A phenylalanine near the start of the target chain lay at the heart of this site, on a helix bordered by hydrophobic strands and charged side chains. The target was a DUF1853 domain-containing protein from Mesonia, and the binder was a 64-residue minibinder that laid its second helix across the site, with loops on either side.

Target sequence: MLGKRAELFFAEAIKQSSTFELLASNLQIIHEKRTLGEFDFFLKDVKRNQIIHVELVYKFYIFDPDFKNELEGWIGPNRRDTFLKKINHLKTHQLPLLYQEESSQVLSKLSLNAHKIEQQVCFLANLFVPKHRINQEFCEINNKAIVGYWIKKNEFLTNEYQPHQFYSPKKANWPVEPQYHTEWKSFNEILEQIEVLFQHQKAALLWMKKDNFTFERFFVVWW

Starting binder: MGFDSENNRVPPPVEAPELTEDEINELAKDQPGEEAREDYRQFLKAINVFFRQLREFRYVLDRL

Modelled complex:
Amino acid sequence: MLGKRAELFFAEAIKQSSTFELLASNLQIIHEKRTLGEFDFFLKDVKRNQIIHVELVYKFYIFDPDFKNELEGWIGPNRRDTFLKKINHLKTHQLPLLYQEESSQVLSKLSLNAHKIEQQVCFLANLFVPKHRINQEFCEINNKAIVGYWIKKNEFLTNEYQPHQFYSPKKANWPVEPQYHTEWKSFNEILEQIEVLFQHQKAALLWMKKDNFTFERFFVVWW
Amino acid sequence: MGFDSENNRVPPPVEAPELTEDEINELAKDQPGEEAREDYRQFLKAINVFFRQLREFRYVLDRL
């Protein structure tokens, strides 16, 4: 999964850092043989001598303009999750877990005091907007997180896309950029591939090569 | 670019350099077979993008 892979990457970045020391990662809190939750990371900011609890979020969202509130419009490509649901889960479950009594033994074994720990969220998002809004600035998010656009299947079927070449990376490789990709597919070939995804109610992430130097990244949604 | 707050901040950008194409190819050469080498190359390219995102985009949320 993308999230698990992102956790590995974050840990590696911290291990190579001269600024932070990695103290613990993926620390499960188990009560009566049930997992209550998990802490992503405990770090030490060496310069400040400060322990930091970090929760890492790595997500892909599209913007659905049918929502009245801008933040409500950031939804998963398959409409199964939303930005605001993730924020609420962080605030009501993942961050408060630090202060749960069930966490105290685990923290004590690491010589950590919950009351002296700073909490932070590292929320990395890859945002996709409706194609006709690709140059729109959004007020409530970091616009540098916008990395592409999305379209419905009917728009993909128009003459605009038919002369180009494509590939659809596996989900684990969604972050990877196209400049060294070698196996480009025709429109008809990629259409066959994405129809399989649509049968399982999965949006397709595509890279499109317009010419040797011009690429576009976009979702085609099944809904 | 970067988170600049005295409190409740995401850790500063890590200093890990991006791997070059030559470095990625060298690290992947010991994988068994071309499919495994390509999978590992993709994994390393994803690391580069993730580290770049840490440097540029990590501050979607400032505070909770």

All structures and binding outcomes here were computed predictions, and none was measured. Each design made one swap in the parent sequence, meaning the best binder up to that point.

The first design changed lysine 45 to leucine in the binder's second helix, where the lysine rested against the target's Val176. Predicted affinity held about level, and the parent sequence was kept. Leucine also met Val176, which suggested that a hydrocarbon surface was enough for this contact.

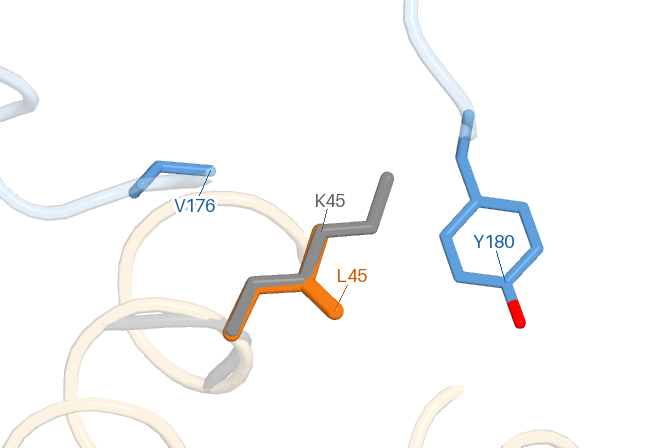
Lysine 45 to leucine beside target Val176 and Tyr180, with the old side chain gray, the new one orange and the target's residues blue. In every panel, a dashed line is a polar contact in that particular model; some don't hold up in repeat predictions, and the text doesn't count them.

At the end of that helix, glutamate 56 to proline replaced a residue that only grazed the target's Lys144. The design was predicted to bind far worse and was dropped. No reliable pose emerged. Proline lacks an amide hydrogen and restricts the backbone, so it may have distorted the turn leading into the binder's last loop.

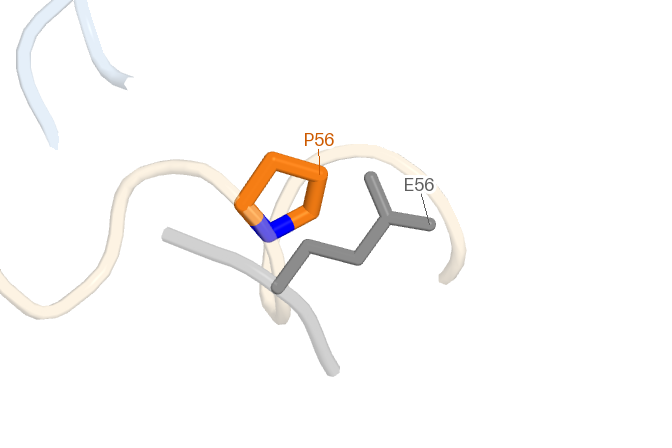
Glutamate 56 to proline, with no target residue near enough to draw.

Glutamate 15 to threonine fell in the binder's long opening loop, where the glutamate had no lasting contact with the target. The prediction hardly moved, and the parent sequence stayed. Threonine found no steady partner either, so the lost charge probably mattered little.

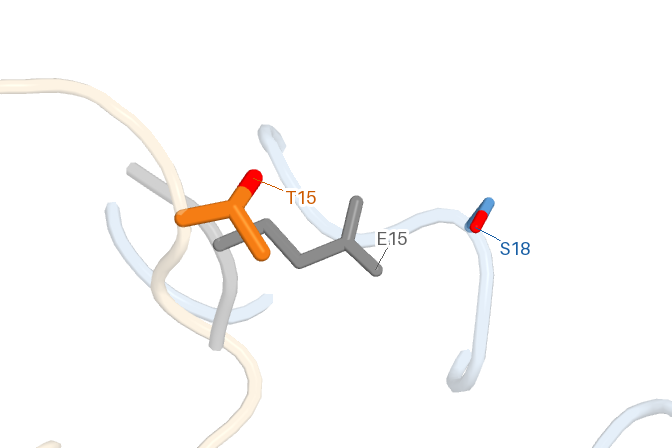
Glutamate 15 to threonine near target Ser18.

The same unengaged position next received an aromatic ring, with glutamate 15 to tyrosine. This design came out about even and was not kept. Tyrosine made no stable contact, although the binder's Pro11 now met target Gln120 and its Ala16 met target Ala13. Added contacts in a model did not necessarily mean better predicted binding.

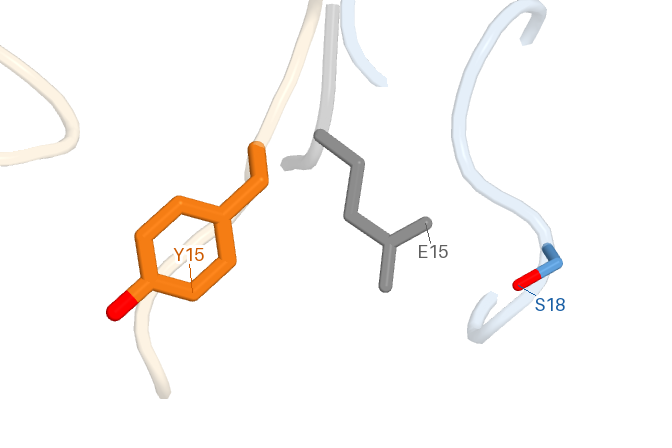
Glutamate 15 to tyrosine near target Ser18.

Leucine 54 to methionine altered a second-helix residue that nestled against the target's Phe10 and Leu124. Predicted affinity was essentially unchanged, so leucine remained. Methionine kept Phe10 but lost Leu124, while the binder's Tyr59 gained contact with target Phe123. The patch appeared to accept either hydrophobic shape.

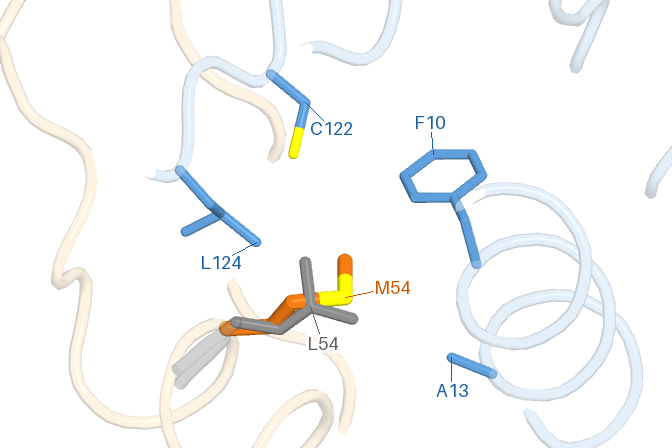
Leucine 54 to methionine among target Phe10, Ala13, Cys122 and Leu124.

Another design changed lysine 45 to arginine, again replacing the side chain that lay on target Val176. Predicted affinity increased, and this became the parent sequence. Arginine kept Val176 and also reached the target's Tyr180. Its long chain ends in a flat, charged group well suited to an aromatic neighbour, which may explain a gain that the shorter leucine had not offered.

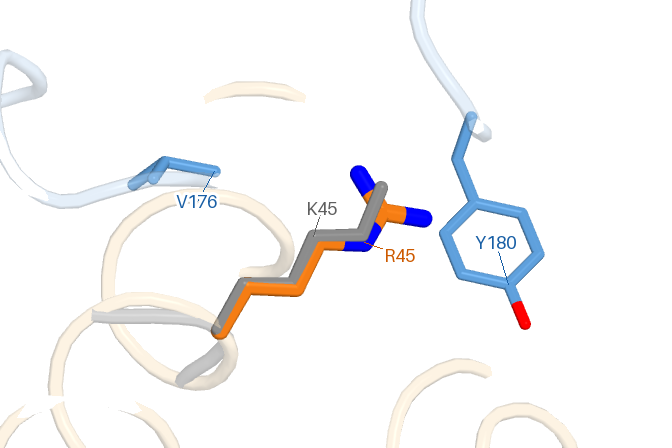
Lysine 45 to arginine beside target Val176 and Tyr180.

Next door, alanine 46 to glutamate replaced a methyl group that sat against the target's central phenylalanine, Phe9. The design came out far behind in the prediction and was set aside. It could not be placed with confidence, so no new contacts could be read. A larger, charged side chain was probably hard to fit against the nonpolar ring.

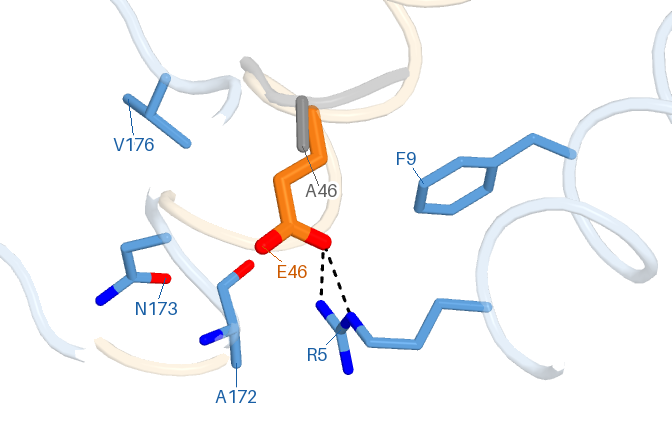
Alanine 46 to glutamate with target Arg5, Phe9, Ala172, Asn173 and Val176.

Phenylalanine 50 to leucine lay one helical turn further on, where the binder's ring occupied a pocket formed by target Ala6, Phe9, Phe10, Leu56, Tyr58 and Leu124. Predicted affinity decreased sharply, and phenylalanine stayed. The model gave no trustworthy pose. Leucine is hydrophobic too, so the likely loss was the size and flat shape needed to fill an aromatic pocket.

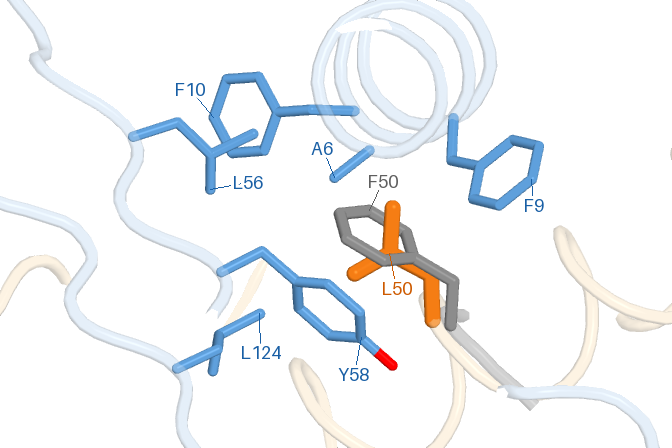
Phenylalanine 50 to leucine among target Ala6, Phe9, Phe10, Leu56, Tyr58 and Leu124.

In the binder's last loop, valine 60 to alanine trimmed a residue that touched target Phe83, Phe123, Ala125, Leu127 and Ile141 and shared backbone hydrogen bonds with Phe123 and Asn142. The design was predicted to bind about as well as the parent sequence, which was retained. Alanine merely brushed Asn142, and the binder's Arg45 lost target Tyr180. The contacts did not explain why so much could be shed at so little cost.

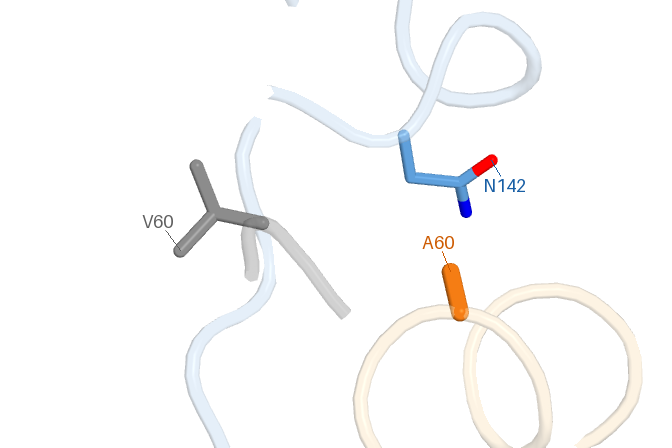
Valine 60 to alanine near target Asn142, with the old binder laid onto the new pose.

Arginine 52 to histidine changed the second-helix residue that formed a salt bridge with the target's Glu177. This design was inferior by the score and went no further. Histidine held no steady contact. Being shorter and mostly uncharged at neutral pH, it presumably could not replace the ion pair.

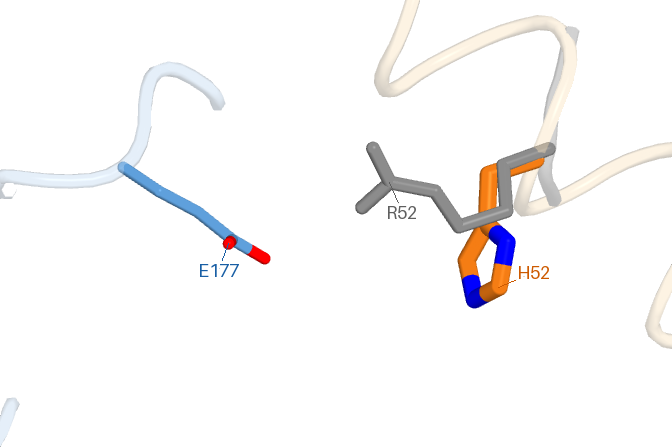
Arginine 52 to histidine beside target Glu177.

Isoleucine 47 to glutamine put a polar side chain where the helix leaned on target Phe9. The design came out ahead in the prediction, and the swap joined Arg45 in the parent sequence. Glutamine touched both Phe9 and the target's Glu12. Elsewhere, binder Arg9 gained a backbone hydrogen bond with target Val121, and binder Ala16 met target Ala13. Glutamine may have suited this border, offering methylene groups to the ring and an amide to the polar surroundings.

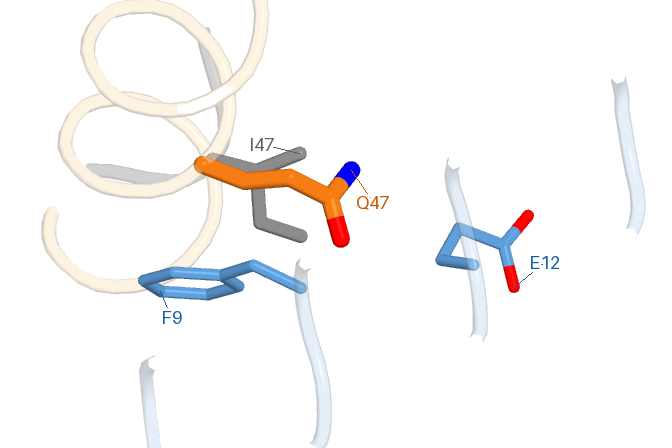
Isoleucine 47 to glutamine beside target Phe9 and Glu12.

Alanine 46 to glutamate was then made in this new parent sequence, where the alanine touched target Phe9 and Pro175. Predicted affinity decreased, and alanine was kept. Glutamate formed a salt bridge with target Arg5 and lay against Phe9 and Val176, while binder Glu21 gained a hydrogen bond to target Tyr180. However, the binder's Phe43, Arg45 and Tyr59 lost their respective contacts with target Arg5, Val176 and Cys122. Both glutamate designs pointed to a tight space, where crowding probably cost more than an ion pair returned.

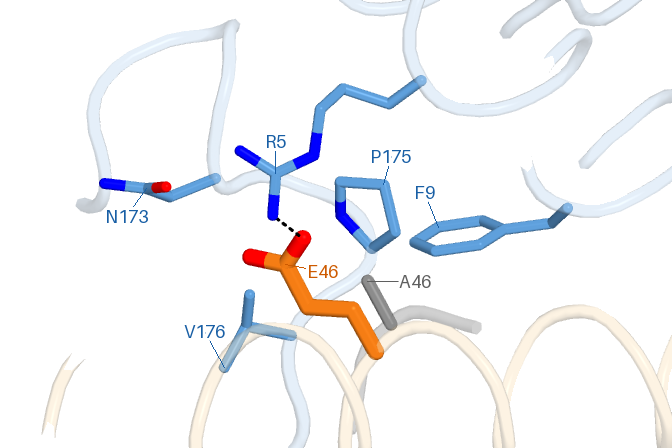
Alanine 46 to glutamate with target Arg5, Phe9, Asn173, Pro175 and Val176.

Serine 5 to alanine removed a hydroxyl from the opening loop, at a position with no steady target partner. The score was much the same, and serine stayed. Alanine was also unengaged. Binder Asp62 picked up target Asn142 while binder Leu64 lost target Ile87 and Val121, shifts that apparently had little net effect.

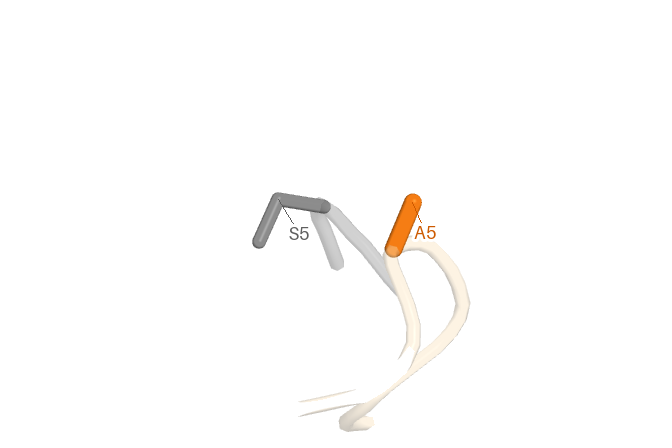
Serine 5 to alanine, with no target residue near enough to draw.

Phenylalanine 43 to tyrosine added a hydroxyl to a second-helix ring lying against target Arg5, Leu8 and Phe9. The design finished level in the prediction and was not carried forward. Tyrosine held Arg5 and Phe9 but not Leu8, and the binder's Pro11 and Leu64 lost target Gln120 and Ile87, respectively. The shared ring seemed to preserve the packing that mattered.

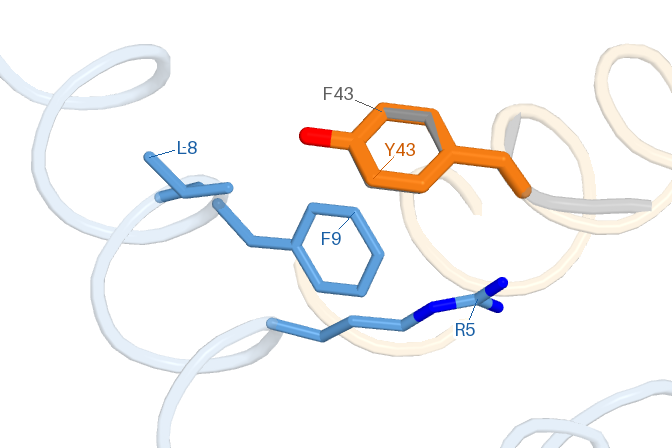
Phenylalanine 43 to tyrosine beside target Arg5, Leu8 and Phe9.

Near the binder's amino terminus, phenylalanine 3 to glutamine removed a ring that rested on target Lys91 and Leu95. Predicted affinity barely changed, and the parent sequence stood. Glutamine made only glancing contact with target His115, suggesting that the ring's packing had contributed little.

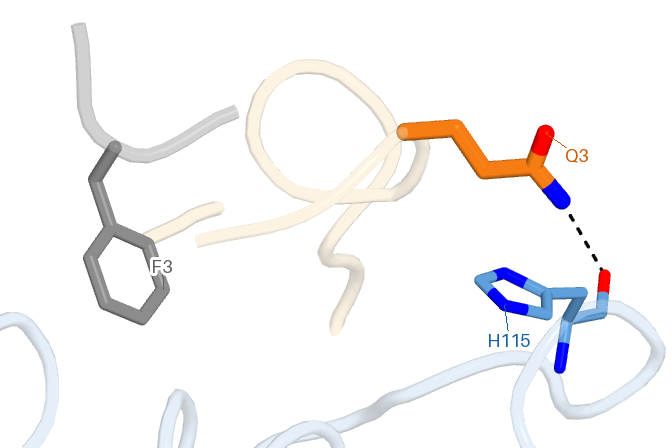
Phenylalanine 3 to glutamine near target His115, with the old binder laid onto the new pose.

Phenylalanine 3 to tyrosine instead kept a ring at the position that met target Lys91 and Leu95. It was predicted to bind about equally well and was not adopted. Tyrosine lay against the target's Leu95, Pro96 and Tyr99. This end of the loop seemed able to settle in several ways of similar merit.

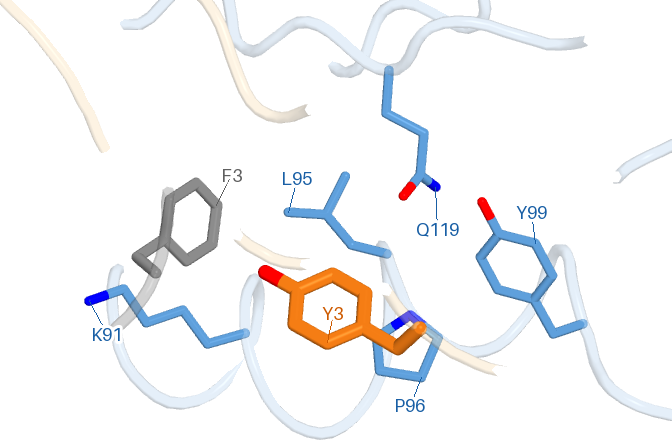
Phenylalanine 3 to tyrosine with target Lys91, Leu95, Pro96, Tyr99 and Gln119, the old binder laid onto the new pose.

Further along the loop, asparagine 8 to valine replaced a residue that only skimmed target Gln119. The design was superior by the score and became the parent sequence. Valine settled against target Leu95, Gln120 and Val121. Binder Phe3 and Ser5 gained target Tyr99 and Lys91, respectively, and binder Arg58 formed a hydrogen bond to the backbone of target Lys144. The binder's Val14, Val49 and Leu64 gave up their respective contacts with target Ile14, Pro175 and Ile87. Valine is nonpolar and favours an extended backbone, so it may have steadied the loop along the target's strand.

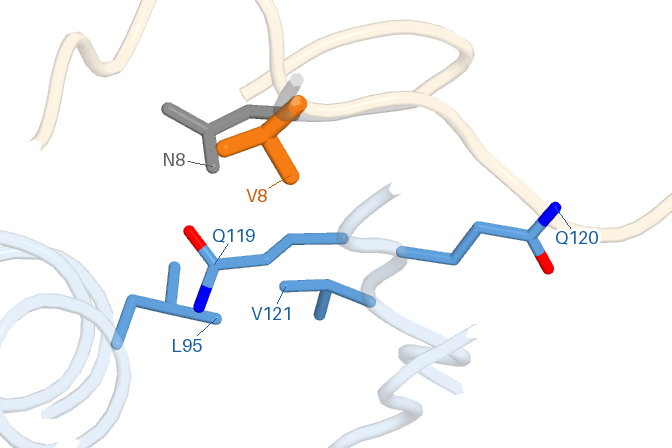
Asparagine 8 to valine beside target Leu95, Gln119, Gln120 and Val121.

That design ranked best in the series. It combined lysine 45 to arginine, isoleucine 47 to glutamine and asparagine 8 to valine. Its interface was modelled with confidence, and it was predicted to bind far better than the starting binder.

Final binder: MGFDSENVRVPPPVEAPELTEDEINELAKDQPGEEAREDYRQFLRAQNVFFRQLREFRYVLDRL

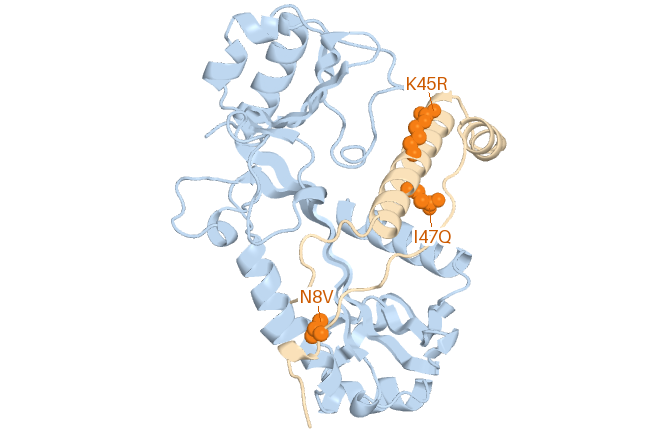
The whole final complex, with the target pale blue, the binder pale orange and the side chains that differ from the start as orange spheres.

The predictions favoured a binder helix fitted closely around the target's Phe9, with a large aromatic side chain at position 50 to fill the pocket and a small one at position 46. Around that core they favoured longer, polar residues: glutamine at 47 beside target Glu12, arginine at 45 reaching target Tyr180, and arginine at 52 paired with target Glu177. In the opening loop they preferred valine at position 8, next to the backbone pairing between binder Arg9 and target Gln119 and Val121.

Binder positions 3, 5, 15, 43, 54 and 60 tolerated the swaps tried without a clear predicted gain. The changes to avoid, by these predictions, were a smaller aliphatic residue at 50, a bulky acid at 46, loss of the salt bridge at 52 and proline at 56.